Interviewer: The starting design is a minibinder against a small CPxCG-related zinc finger protein from Halobacteria.

Target: MACSECGSSTISFSVPEEYREHAPSASELTSFCPRCLTLEPATDEDEEDGAIDTASTTDADTATTEPDFTRVSDAFPTRPERAIPLALALGLCSSLATNRSAIESLLRDVERAGTDPLLVLDRLVADPSVEPAIDLDRRRRQLEQLLY

Starting binder: NPPSLSEEEDDEELALFLLERMRERFYKYRKEFEKYVDPEFVKRIERVIEKGDMEPEAFFEFYRRFREELRKILRR

The predicted pose of the binder on its target:
């Protein structure tokens, strides 16, 4: 899947049920751009065609493809319990005030999973391998105000 | 995709939210602020709460200082 913002290949992941309401369009599948740090629903899923292909409906490759968050940055967490809520929070940061409750909840979960989300964001701001669609340095400062 | 707020509108909404949070925390710890914090800063907090018209960027800087004082109070 290619990012609609910058054309880079995206990272697709299954959104855990507890975070589903925070995903774009509340989608079960989400794509995250490792370059511009944006989220989009994963909408090119072959779900319509899958209904007519009964031989492939039990195909394991729809269930267990592991997202590779190393594609973002050396600073980005790779464990799903950290990476997924962080990716969701970053995607929501384009509308920080509107999404403030969701972002706060997600970043608290990142913290509880053992990663300092503001430290990760500081490192991402300085990392030339990412080109955030938002002003990440400015949003990081606002997030500090929101969280602490 | 629903349209997002402009950056200016988003900043204004965030500043209003944090102002409400500052009001809540200031009143909760009013006695501690009066006891331990510079009286001139306490007066500024009261004025900001009453007026509610500070530019968002100026408010974010003011709110940072408010948080620093609150953290000192909570550590006592």
């Amino acid at each position: 899947m290619a990012c609609s913002e910058c054309g880079s290949s995206t990272i697709s992941f299954s959104v855990p049920e507890e975070y589903r309401e925070h995903a774009p369009s509340a989608s079960e599948l989400t794509s995250f751009c490792p370059r511009c740090l944006t989220l989009e629903p994963a909408t090119d899923e072959d779900e319509e065609d899958g209904a007519i292909d009964t031989a492939s409906t039990t195909d394991a490759d729809t269930a267990t493809t592991e997202p590779d968050f190393t594609r973002v940055s050396d600073a980005f967490p790779t464990r799903p319990e950290r990476a997924i809520p962080l990716a969701l929070a970053l995607g929501l940061c384009s509308s920080l005030a509107t999404n403030r409750s969701a972002i706060e909840s997600l970043l608290r979960d990142v913290e509880r999973a053992g990663t300092d989300p503001l430290l990760v964001l500081d490192r991402l701001v300085a990392d030339p391998s990412v080109e955030p669609a938002i002003d990440l340095d400015r949003r990081r400062r606002q997030l500090e105000q929101l969280l602490y | 995709n629903p349209p997002s707020l402009s950056e200016e509108e988003d900043d204004e909404e965030l500043a209003l939210f944090l102002l409400e949070r500052m009001r809540e925390r200031f009143y909760k710890y009013r006695k501690e602020f009066e006891k331990y914090v510079d009286p001139e800063f306490v007066k500024r907090i009261e004025r900001v709460i009453e007026k509610g018209d500070m530019e968002p960027e100026a408010f974010f800087e003011f709110y940072r200082r408010f948080r620093e004082e609150l953290r000192k109070i909570l550590r006592r």

How does it sit?

Designer: Every structure and outcome here is a computed prediction, not a laboratory measurement. On the binder's first helix, Asp10 meets the target's Ser95–Ala97 loop, Leu14 and Phe17 supply nonpolar packing, and acidic residues pair with target Arg100, Arg138 and Arg139. Binder Arg21 pairs with target Glu104. The third helix brings Phe60, Tyr63 and Arg67 around target Gln145.

Interviewer: Is D10E predicted to improve on this parent?

Designer: No, it is a step backward. Binder Asp10 hydrogen-bonds to the backbone of target Leu96 and Ala97 and forms a salt bridge with Arg139. The glutamate variant cannot be placed reliably. Its charge is unchanged, so the extra length probably spoils the fit.

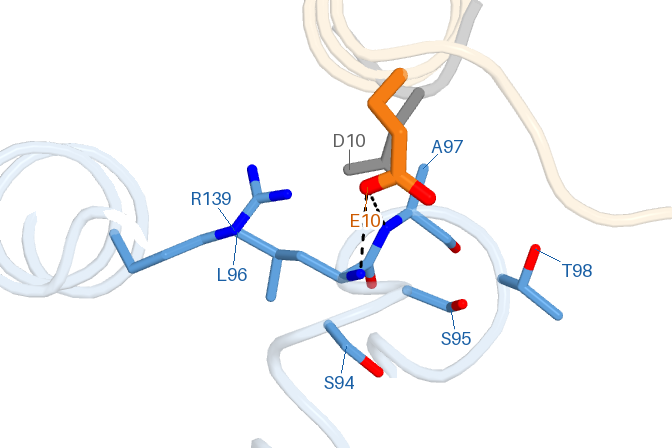
D10E beside target Leu96, Ala97 and Arg139, with the old side chain gray, the new one orange and target residues blue. These views use one predicted model apiece and draw its polar contacts as dashes; the text goes by what most predictions agree on, which may be fewer bonds.

Interviewer: Is predicted binding stronger or weaker with R64L?

Designer: Weaker. Binder Arg64 only grazes target Gln145, yet with leucine the binding arrangement becomes uncertain. So slight a contact doesn't explain the loss.

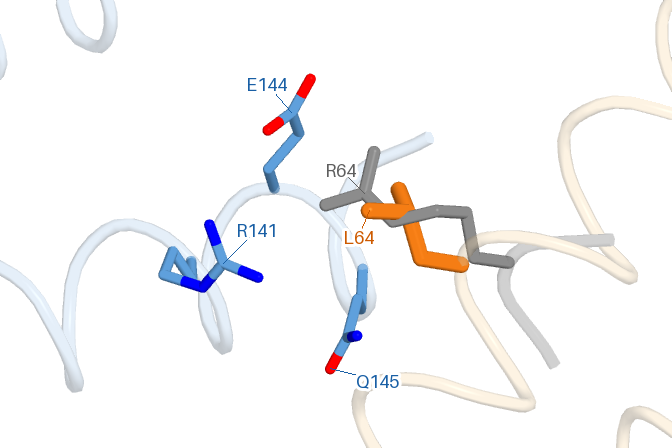
R64L near target Arg141, Glu144 and Gln145.

Interviewer: Which is expected to bind more tightly, E13A or the parent?

Designer: Neither; they look equivalent. Binder Glu13 rests against target Ala97 and pairs with Arg100, while alanine merely brushes Ala97. That salt bridge appears dispensable.

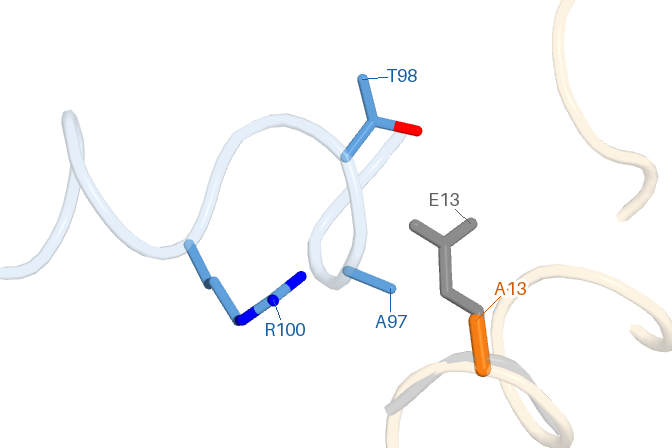
E13A near target Ala97, Thr98 and Arg100.

Interviewer: Does R64Y bring a predicted improvement?

Designer: No, it is roughly equal. Tyrosine skims target Gln145 as arginine does, and binder Glu13 loses its salt bridge to target Arg100. Perhaps position 64 tolerates a long side chain with a polar tip better than leucine.

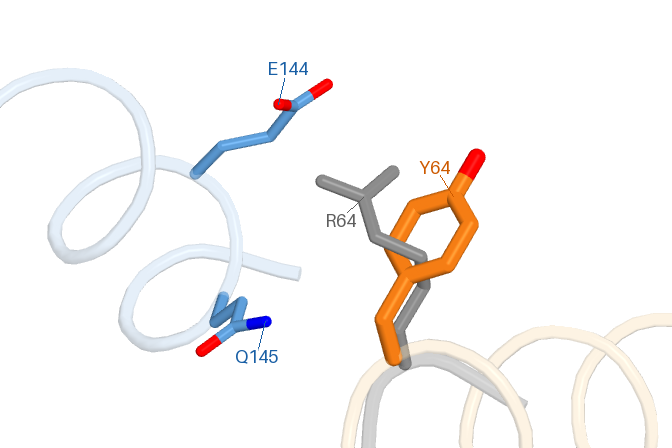
R64Y near target Glu144 and Gln145.

Interviewer: Stronger or weaker modelled binding for L5V?

Designer: Neither; about equal. In a binder loop, Leu5 just reaches target Thr98, and valine lightly touches Ser95 and Thr98. Neither seems to contribute much.

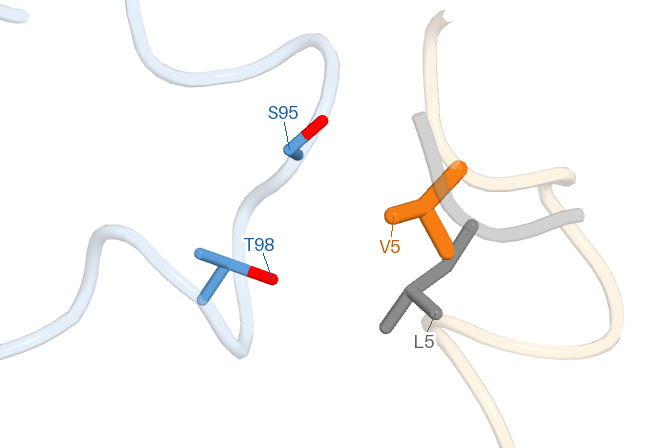
L5V near target Ser95 and Thr98.

Interviewer: Between E7W+E61S and the parent, which has the tighter predicted binding?

Designer: The parent. There, binder Glu7 grazes target Arg138 and Glu61 has no consistent target contact. The variant finds no dependable placement. Removing acids may reduce attraction to this arginine-rich site, but neither change can be blamed alone.

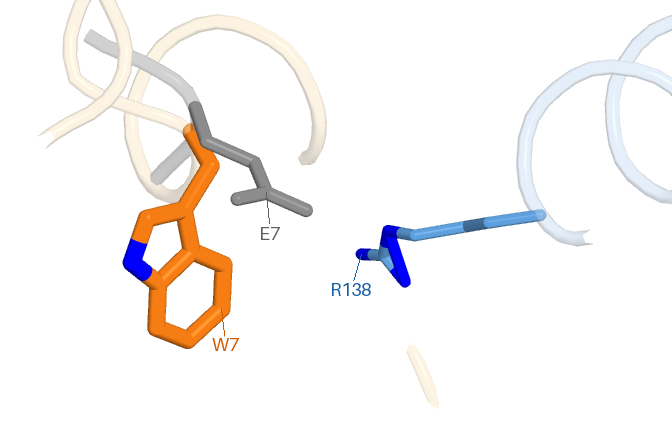
E7W near target Arg138.

Interviewer: Is E7I+D10Y expected to be an improvement?

Designer: No, a large step backward, with no reliable binding arrangement. Binder Glu7 has only its faint touch on target Arg138, whereas Asp10 holds the target loop and Arg139. A bulky ring plausibly disrupts that fit, though the changes aren't separated.

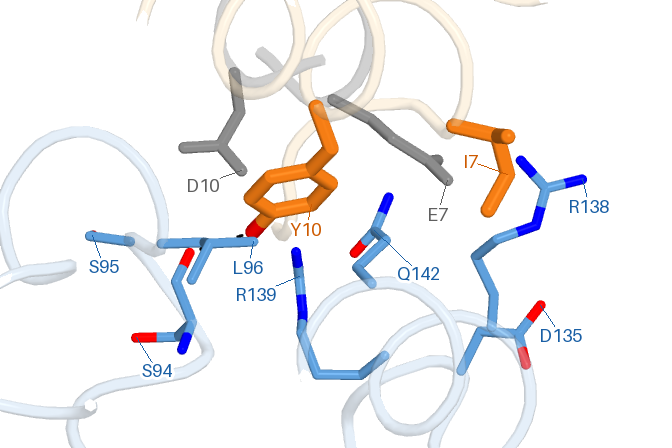
E7I+D10Y near target Ser95, Leu96, Arg138 and Arg139.

Interviewer: Which word fits the predicted binding of D10N, stronger or weaker?

Designer: Neither; it is about level. Asparagine keeps the hydrogen bonds to the backbone of target Leu96 and Ala97, but loses aspartate's packing and its salt bridge to Arg139, which now pairs with binder Glu7. Size and hydrogen bonding may matter more than charge here, at least with another acid nearby.

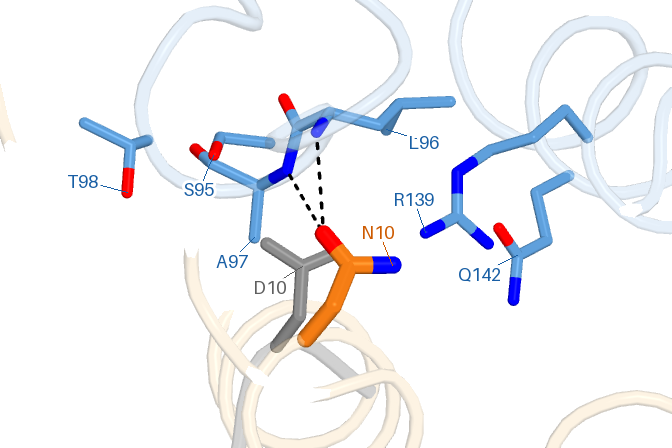
D10N beside target Leu96, Ala97 and Arg139.

Interviewer: Compare Y63N with the parent: which is modelled to bind more tightly?

Designer: Y63N, which becomes the parent. Tyrosine lies against target Gln145, whereas asparagine hydrogen-bonds to it. Binder Leu18 also gains packing against that glutamine, and binder Arg67 bonds to the backbone of target Glu144. One amide suits another, and the smaller side chain may let its neighbours settle closer.

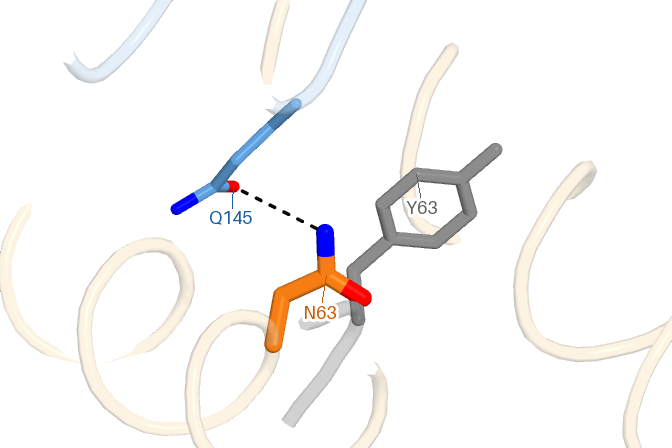
Y63N beside target Gln145.

Interviewer: Is F17R a predicted advance on this new parent?

Designer: No, a major setback. Binder Phe17 sits against target Arg100 and Leu146, and with arginine the complex has no convincing arrangement. The change probably sacrifices nonpolar packing while putting like charges together.

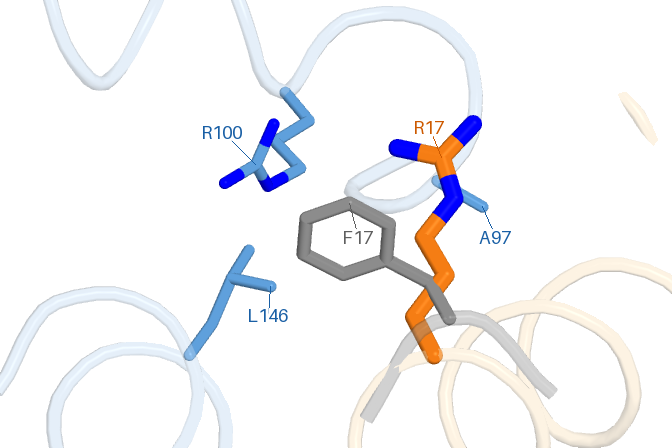
F17R near target Ala97, Arg100 and Leu146.

Interviewer: Does F60Q make computed binding stronger or weaker?

Designer: Weaker. The backbone hydrogen bond with target Gln145 survives, but packing shifts from target Gln142 to Gln145. Binder Arg64 gains a salt bridge to target Glu144, while binder Glu57 loses one to target Arg138. The ring may help seat the third helix.

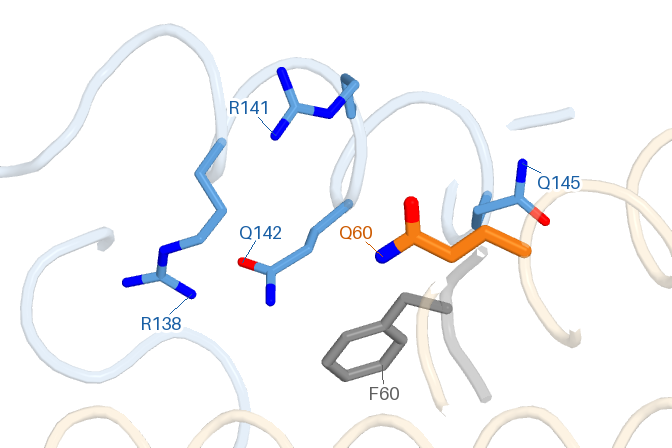
F60Q near target Arg138, Gln142 and Gln145.

Interviewer: Which is predicted to hold on more tightly, L5H+L14T or the parent?

Designer: The parent. Histidine loses binder Leu5's faint contact with target Thr98. Binder Leu14 nestles against target Leu96 and Gln142, whereas threonine meets Leu146 instead. Binder Asp10 gains a hydrogen bond to target Ser95, and binder Leu18 reaches target Leu146. Losing leucine's bulk at 14 may outweigh those gains, but that change isn't isolated.

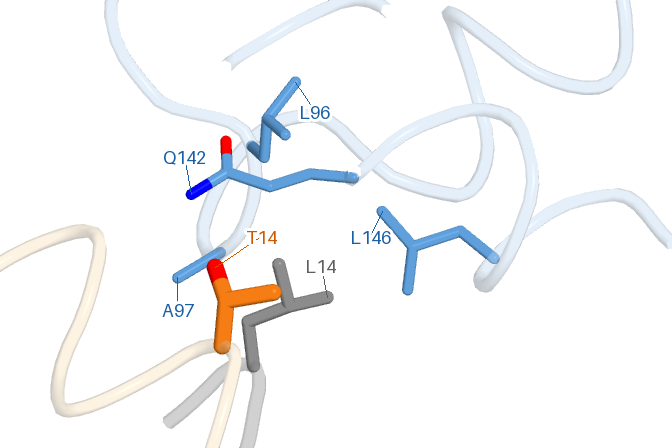
L14T near target Leu96, Gln142 and Leu146.

Interviewer: Do the predictions make R71Q+L74K an improvement?

Designer: Yes, and both changes join Y63N in the parent. Neither position steadily touches the target before or after, and binder Arg67 loses its hydrogen bond to the backbone of target Tyr148. The contacts don't account for this gain or show which change matters.

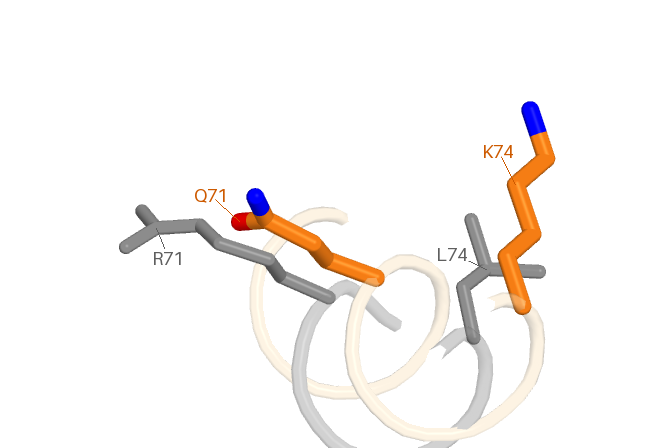
R71Q+L74K, with no target residue close enough to draw.

Interviewer: Stronger or weaker expected binding for E7Q+D10L?

Designer: Far weaker, and its placement is unresolved. In the parent, binder Glu7 pairs with target Arg138, while binder Asp10 engages the target loop and Arg139. Both charges go, and leucine's side chain cannot hydrogen-bond, so either change could contribute.

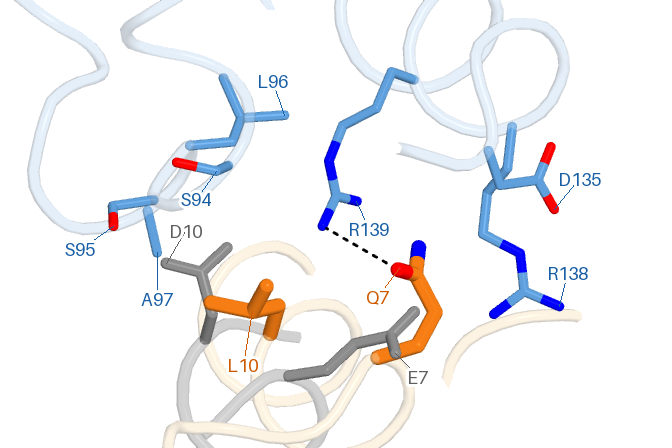
E7Q+D10L near target Leu96, Ala97, Arg138 and Arg139.

Interviewer: R67L or the parent: which binds more tightly in the prediction?

Designer: R67L, so it is carried forward. Arginine bonds to the backbone of target Glu144 and leans on Gln145. Leucine gives up that bond but packs against both Gln145 and Tyr148. Binder Phe60 gains packing with target Gln142, and binder Gln71 a backbone hydrogen bond with target Tyr148. A compact nonpolar side chain seems to suit this aromatic neighbour.

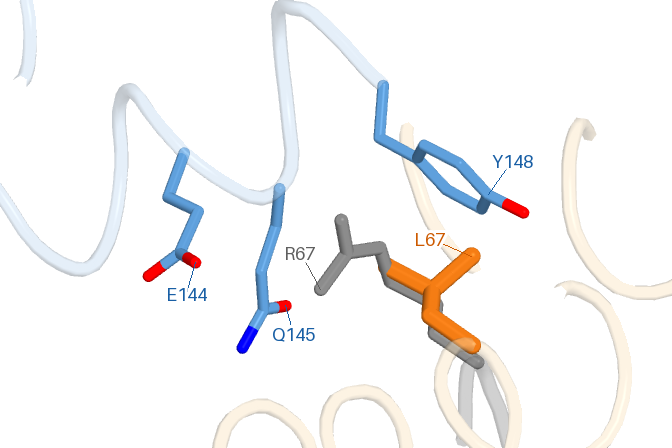
R67L near target Glu144, Gln145 and Tyr148.

Interviewer: Is Q71L predicted to improve on that?

Designer: No, it is roughly equal, so binder Gln71 stays. Leucine keeps the backbone hydrogen bond with target Tyr148 and adds packing against it, without evident benefit.

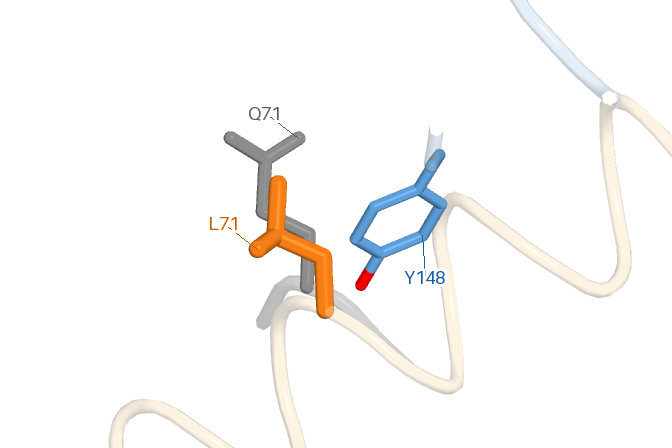
Q71L beside target Tyr148.

Interviewer: Which design comes out best overall?

Designer: The one carrying Y63N+R67L+R71Q+L74K. It is predicted to be far better than the start, with a confidently modelled interface.

Final binder: NPPSLSEEEDDEELALFLLERMRERFYKYRKEFEKYVDPEFVKRIERVIEKGDMEPEAFFEFNRRFLEELQKIKRR

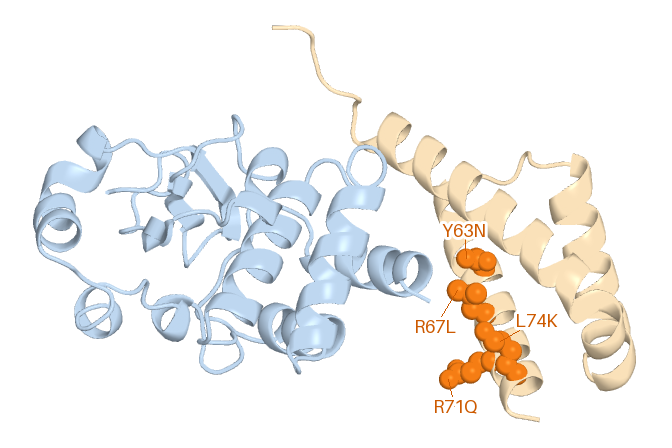
The whole final complex, with the target pale blue, the binder pale orange and side chains that differ from the start as orange spheres.

Interviewer: What does this target want from a binder?

Designer: The predictions favor a short hydrogen-bonding side chain, aspartate or asparagine, at binder position 10, against the backbone of target Leu96 and Ala97. Nearby, binder Glu7, Asp11 and Glu57 complement the target's Arg138–Arg139 patch, and binder Arg21 pairs with target Glu104, though their individual contributions are untested.

They also favor substantial nonpolar side chains at binder positions 14, 17 and 60, covering target Leu96, Leu146 and Gln142. Around target Gln145 and Tyr148, they prefer a small amide at binder position 63 and leucine at 67. Binder Gln71 and Lys74 help as a pair for unclear reasons, while positions 5 and 13 look more forgiving.

They argue against longer or hydrophobic residues at 10, a positive charge at 17, glutamine at 60, leucine at 64 and, less certainly, a small polar residue at 14.